# Side-chain changes in a nanobody designed against a molybdopterin synthase sulfur carrier subunit

The target is the molybdopterin synthase sulfur carrier subunit from Acidobacteriota.

Target sequence: MPASTAKENIEIDLLFFGATADISGVRRVKRRVSPEIKVSKMLEQVLGEYPKLSTLKLLVSLNREYSTGHEIIHDNDELAIFTAVSGG

Starting nanobody, numbered sequentially like the target: QVQLQESGGGLVQAGGSLRLSCAASGTIDNILVMGWYRQAPGKERELVAGILASGSTFYADSVKSRFTISRDNAKNTVYLQMNSLKPEDTAVYYCAAKQWGIFVEPYWGQGTQVTVSS

All structures and changes in binding described here come from computational prediction, not from laboratory measurement.

## The CDR2 and CDR3 contacts

The first mutant changes Leu52 to His in CDR2 and Phe103 to Trp in CDR3. Against the parent sequence, the best design so far, its predicted binding is equivalent. The nanobody shifts, and His52 trades leucine's contacts with target Glu44 and Gly48 for a hydrogen bond to Ser40 and contact with Lys41. Trp103 keeps phenylalanine's partners, target Lys57, Leu59 and Ala84, and adds Leu58. Gains and losses apparently balance, and neither change is kept.

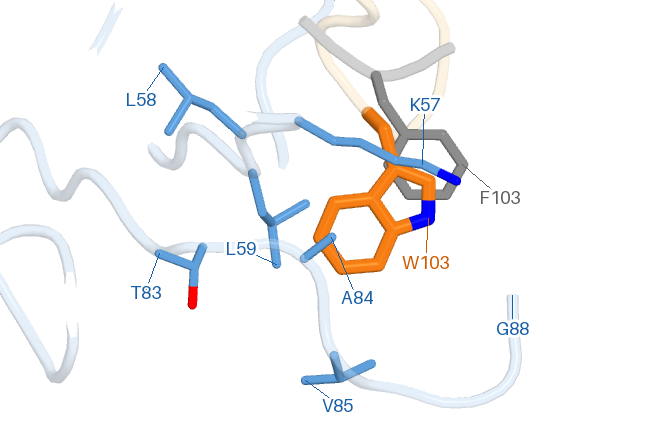
Phe103 to Trp near target Lys57, Leu58, Leu59 and Ala84, with the old side chain gray, the new one orange and target residues blue. In every panel, a dashed line is a polar contact in that particular model; the discussion ignores those that don't recur across predictions.

Changing Ala53 to Pro in CDR2, with Lys98 to Leu and Trp100 to Phe in CDR3, leads to poorer predicted binding. Proline lacks the amide hydrogen for alanine's backbone bond to target Glu44, and the nanobody's Ser54 loses its bonds to that residue too. Leu98 meets target Leu47 and Ser54 but gives up lysine's hydrogen bonds to the backbone of Leu53, Ser54 and Leu56. Phe100 retains tryptophan's partners. The cost cannot be assigned to one change.

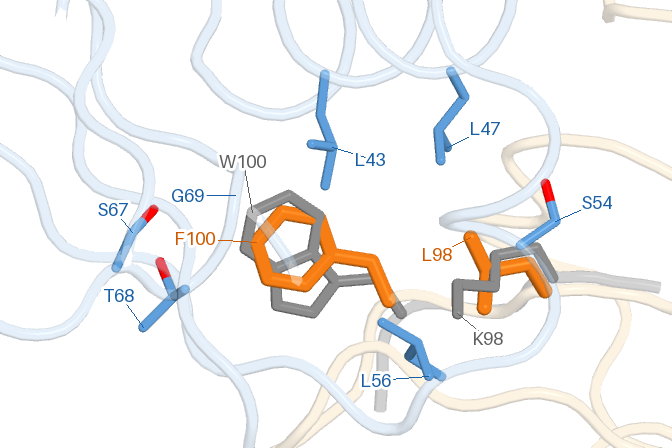
Trp100 to Phe and Lys98 to Leu, with target Leu43, Leu47, Ser54, Leu56 and Ser67 to Gly69.

For Ser54 to Ile in CDR2 with Pro106 to Leu in CDR3, the prediction is a severely impaired binder. No reliable complex emerges. In the parent sequence, the serine hydrogen-bonds to target Glu44 through both backbone and side chain, while the proline rests against target Thr55. Isoleucine lacks the hydroxyl and leucine loosens the backbone, so either could be responsible.

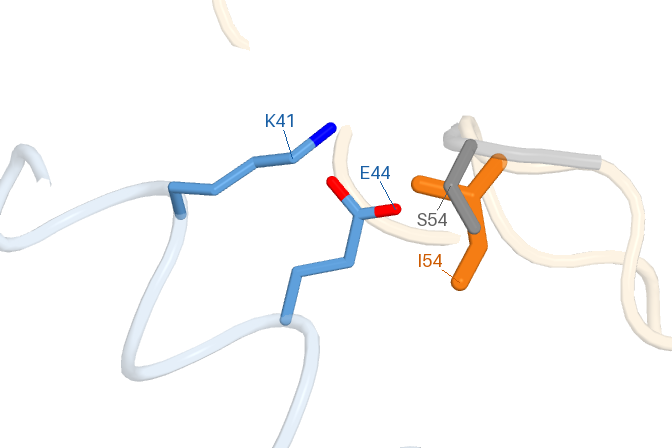
Nanobody Ser54 to Ile, beside target Lys41 and Glu44.

## Along the target helix and its neighbouring loops

A mutant with Leu32 to Pro in CDR1 and Glu105 to Gln in CDR3 is predicted to bind far worse than the parent sequence. Its placement on the target is uncertain. Leu32 normally covers the target's helical Leu43 and Leu47, and Glu105 forms a salt bridge with target Lys57. The pair thus removes both a hydrophobic contact and a charge.

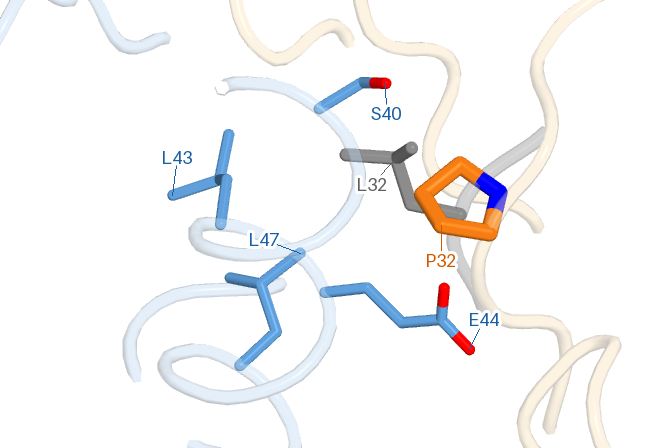
Leu32 to Pro, laid onto the earlier design's pose, with target Ser40, Leu43, Glu44 and Leu47.

Leu52 to Val with Phe58 to Gly, both in CDR2, gives much poorer predicted binding. Again the model finds no convincing arrangement. The original side chains together cover target Glu44, Gly48 and Pro51. Because a target glycine leaves the helix backbone exposed, the nanobody probably has to supply the bulk that these smaller residues lack.

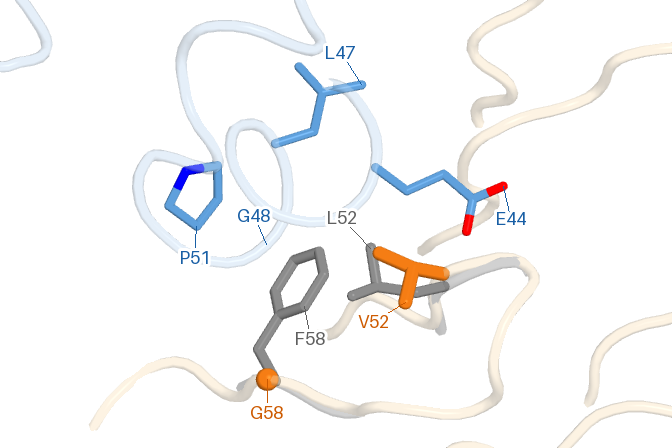
Leu52 to Val and Phe58 to Gly, facing target Glu44, Leu47, Gly48 and Pro51.

Combining Leu52 to Thr, Phe58 to Leu and Trp100 to His is expected to impair the binder greatly. The bound position is unresolved. Besides reducing the same CDR2 surface, the mutant puts a smaller, more polar ring where tryptophan spans target Val39, Ser40, Leu43, Val60 and the Ser67 to Gly69 loop. Lost hydrophobic coverage is a plausible cause at either site.

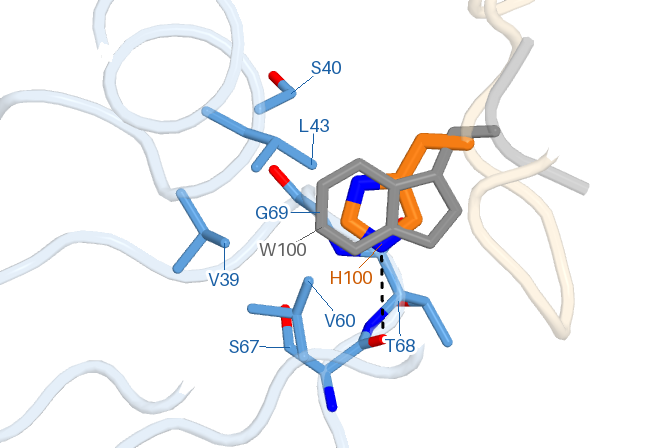
Trp100 to His among target Val39, Ser40, Leu43, Val60 and Ser67 to Gly69.

Glu105 to Gln alone, compared with the parent sequence, has equivalent predicted binding. Glutamine still lies against target Lys57, so the salt bridge appears dispensable. This implicates Leu32 to Pro in the earlier double mutant. The parent sequence is unchanged.

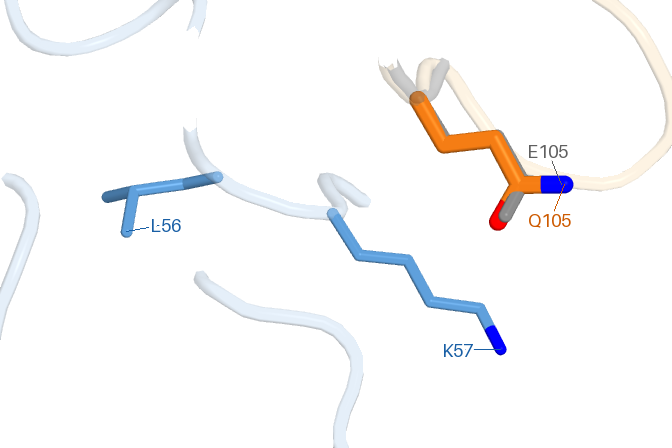
Glu105 to Gln, beside target Leu56 and Lys57.

The outcome for nanobody Ser54 to Thr is far poorer predicted binding. No dependable complex is obtained, even though threonine keeps a hydroxyl. Threonine and isoleucine both branch at the beta carbon, which may crowd the turn that presents its hydrogen-bond donors to target Glu44.

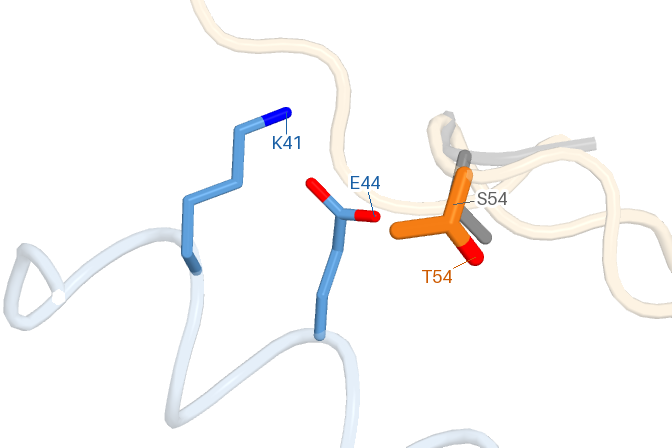
Nanobody Ser54 to Thr, with target Lys41 and Glu44.

## CDR3 and the surface around target Pro51

Ile102 to Asp, in CDR3, yields a predicted improvement in the binder. Neither side chain touches the target consistently, so the contacts do not explain the gain. This mutant becomes the parent sequence.

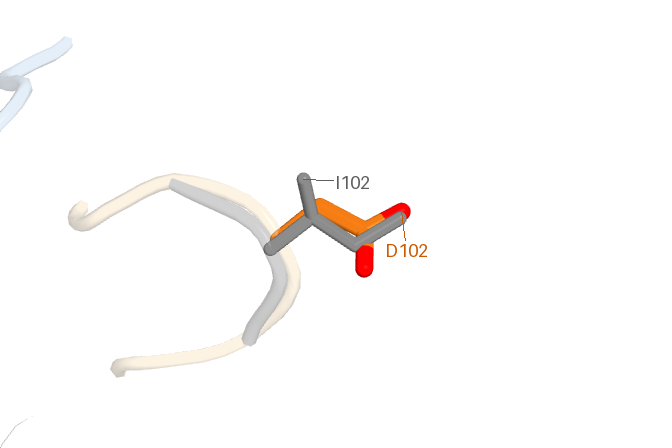
Ile102 to Asp, with no target residue near enough to be drawn.

With Phe103 to Tyr and Pro106 to Gln, binding is predicted to be worse than for the new parent sequence. Tyr103 only grazes target Leu59, losing Lys57 and Ala84, while Gln106 exchanges contact with target Thr55 for a hydrogen bond to the backbone of target Ser54. The backbone pairing between nanobody Val104 and the target's strand residue Leu58 also disappears, suggesting that CDR3 is displaced.

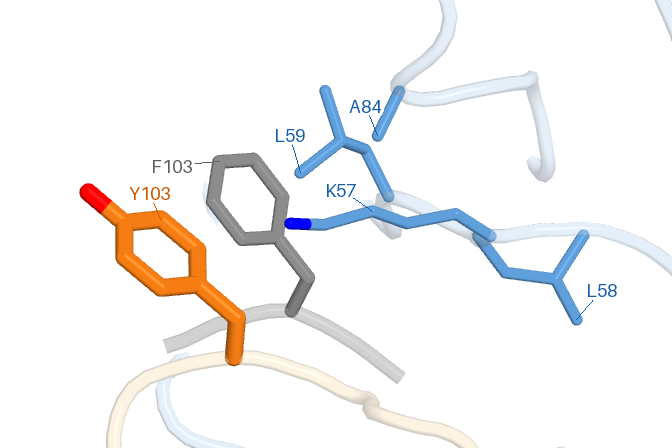
Phe103 to Tyr, near target Lys57, Leu58, Leu59 and Ala84.

Phe58 to Tyr together with Glu105 to Gln brings improved predicted binding. Tyrosine covers target Gly48 and Pro51 as phenylalanine does, and position 105 stays against target Lys57. The glutamine's earlier neutrality makes tyrosine the likelier contributor, although no new contact shows why. Both changes are carried forward.

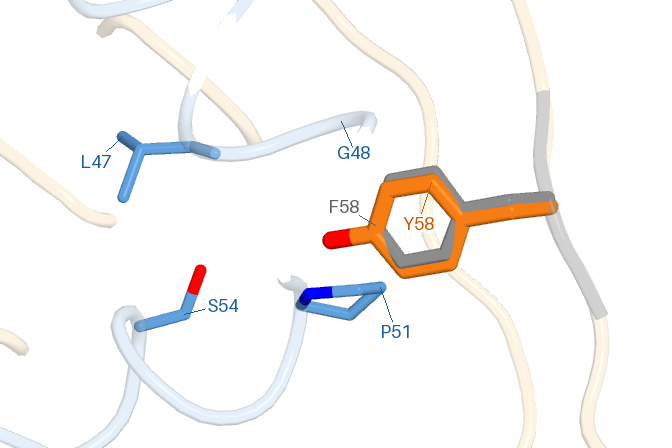
Phe58 to Tyr, facing target Leu47, Gly48, Pro51 and Ser54.

For Val33 to Tyr in CDR1 with Tyr58 to Ser, the model predicts a greatly impaired binder. Position 33 stays marginal: valine brushes target Leu47 and Ser54, and tyrosine only the latter. Ser58 no longer holds target Gly48 or Pro51, and nanobody Ser54 loses its side-chain bond to target Glu44. Removal of the ring at 58 is the likelier cause, though it is not isolated.

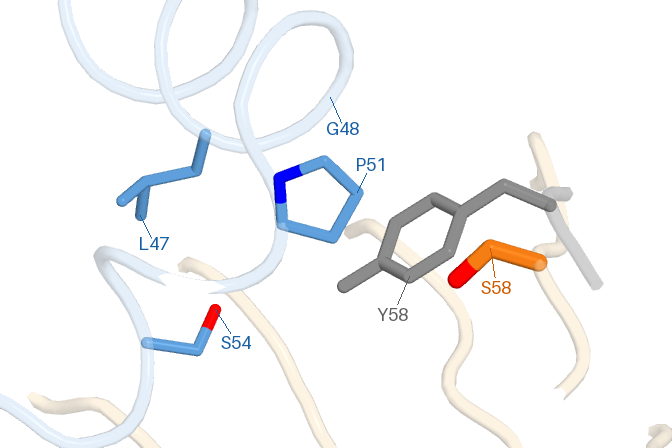
Tyr58 to Ser, with target Leu47, Gly48, Pro51 and Ser54.

## The stretch from target Ser54 to Leu59

The mutant pairing Lys98 to Ala with Gln105 to Glu is predicted to bind better than the parent sequence. Alanine keeps only the contact with target Ser54, abandoning lysine's hydrogen bonds to the target backbone, while Glu105 restores the salt bridge to target Lys57. The nanobody's framework Tyr37 now hydrogen-bonds to target Ser54, its Val104 nestles against target Leu58, and its Pro106 against target Leu56. Burying lysine's charge may cost more than its bonds repay, but the two changes are not separated. Both are retained.

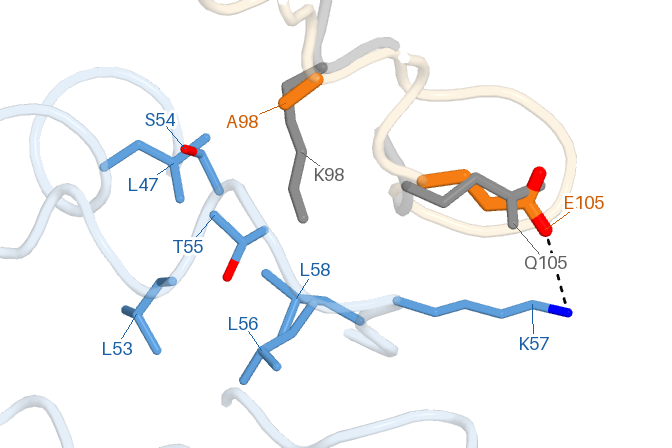
Lys98 to Ala and Gln105 to Glu, with target Leu47 and Leu53 to Leu58.

Tyr58 to Phe with Pro106 to Lys results in much poorer predicted binding. The nanobody cannot be placed with confidence. Phenylalanine covers target Gly48 and Pro51 in earlier designs, so suspicion falls on the lysine, which replaces a compact ring lying along target Thr55 to Lys57 with a flexible, positively charged chain.

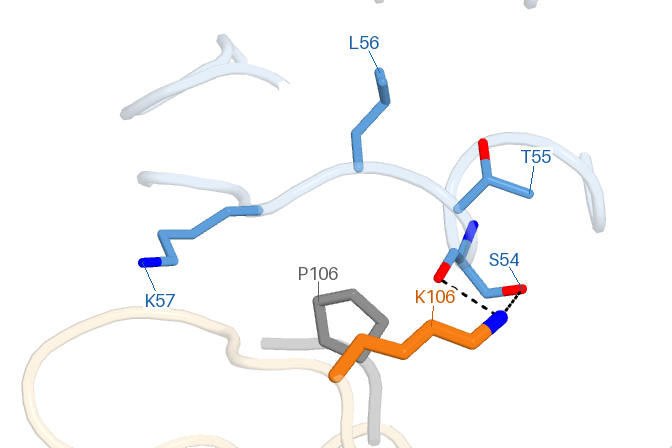
Pro106 to Lys, beside target Ser54 to Lys57.

Met34 to Thr in CDR1, Ala98 to Val and Phe103 to Tyr together make an improved binder in the prediction. Position 34 has no consistent target contact, Val98 stays against target Ser54, and Tyr103 keeps target Lys57, Leu59 and Ala84. The contacts leave the gain unexplained, since the Tyr37 hydrogen bond, the Glu105 salt bridge and the Pro106 contact with target Leu56 all lapse. Tyrosine evidently fits at 103, which points to Gln106 as the earlier liability. All three changes enter the parent sequence.

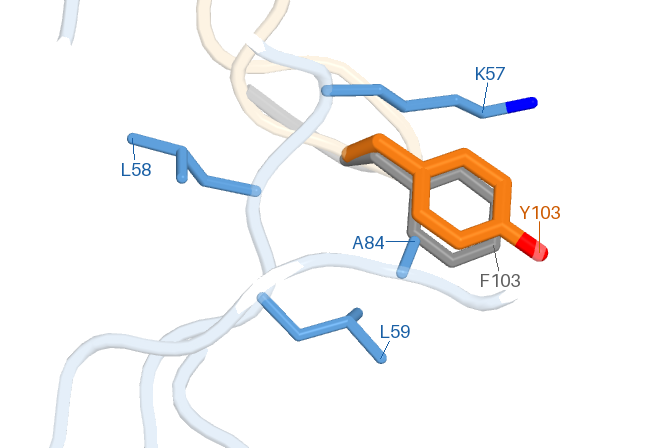
Phe103 to Tyr, with target Lys57, Leu58, Leu59 and Ala84.

Set against this parent sequence, Val33 to Ala has equivalent predicted binding. Valine's faint contacts with target Leu47 and Ser54 vanish, while nanobody Val98 reaches target Leu47, perhaps compensating. The change is not kept.

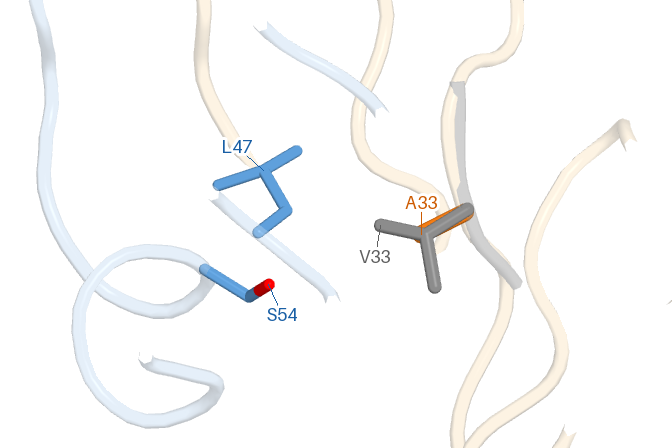
Val33 to Ala, near target Leu47 and Ser54.

Pro106 to His leads to far poorer predicted binding. Histidine leaves target Thr55, settles against target Leu56 and hydrogen-bonds to the backbone of target Ser54 and Leu56. Meanwhile, nanobody Tyr103 loses target Lys57, Leu59 and Ala84. As with glutamine, new bonds at 106 accompany lost contacts at 103, suggesting that proline holds CDR3 in register.

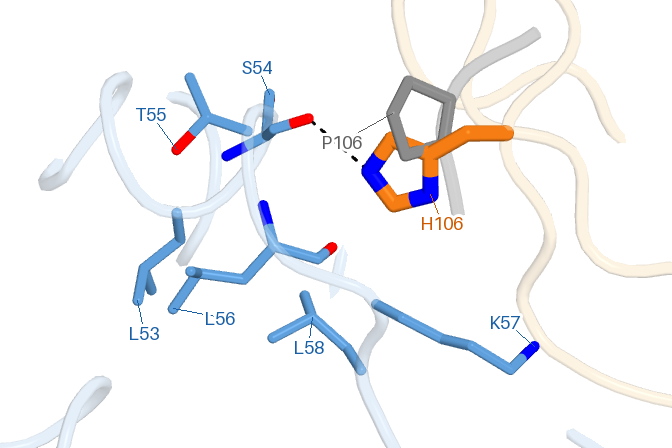
Pro106 to His, with target Leu53 to Leu58.

## What the target asks of a binder

The best design carries Met34 to Thr, Phe58 to Tyr, Lys98 to Val, Ile102 to Asp and Phe103 to Tyr. It has a confidently modelled interface and is predicted to bind far better than the starting nanobody.

Its sequence is: QVQLQESGGGLVQAGGSLRLSCAASGTIDNILVTGWYRQAPGKERELVAGILASGSTYYADSVKSRFTISRDNAKNTVYLQMNSLKPEDTAVYYCAAVQWGDYVEPYWGQGTQVTVSS

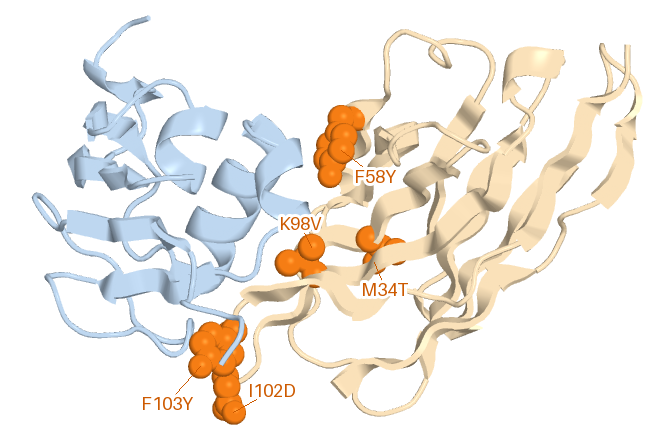
The final complex, with the target pale blue, the nanobody pale orange and side chains that differ from the start as orange spheres.

Along the target helices, the predictions favor broad side-chain coverage: nanobody Leu32 over target Leu43 and Leu47, Leu52 over Glu44 and Gly48, and an aromatic ring at 58, probably best as tyrosine, over Gly48 and Pro51. Target Glu44 suits the hydrogen-bond donors of nanobody Ala53 and a small, unbranched Ser54.

In CDR3, the favored designs keep Trp100 between the target's helix and its Ser67 to Gly69 loop, an aromatic residue at 103 against target Lys57, Leu59 and Ala84, Val104 paired with the backbone of target Leu58, and Pro106 against target Thr55. A small nonpolar residue suffices at 98, and the charge at 105 appears optional. Asp102 is favored despite making no steady contact.

The predictions argue against proline at 32, branching at 54, loss of the ring at 58 and replacement of Pro106, although the evidence at 32 and 58 comes from combined changes. Extra hydrogen bonds are not favored when they come at the expense of the fit between CDR3 and the target strand.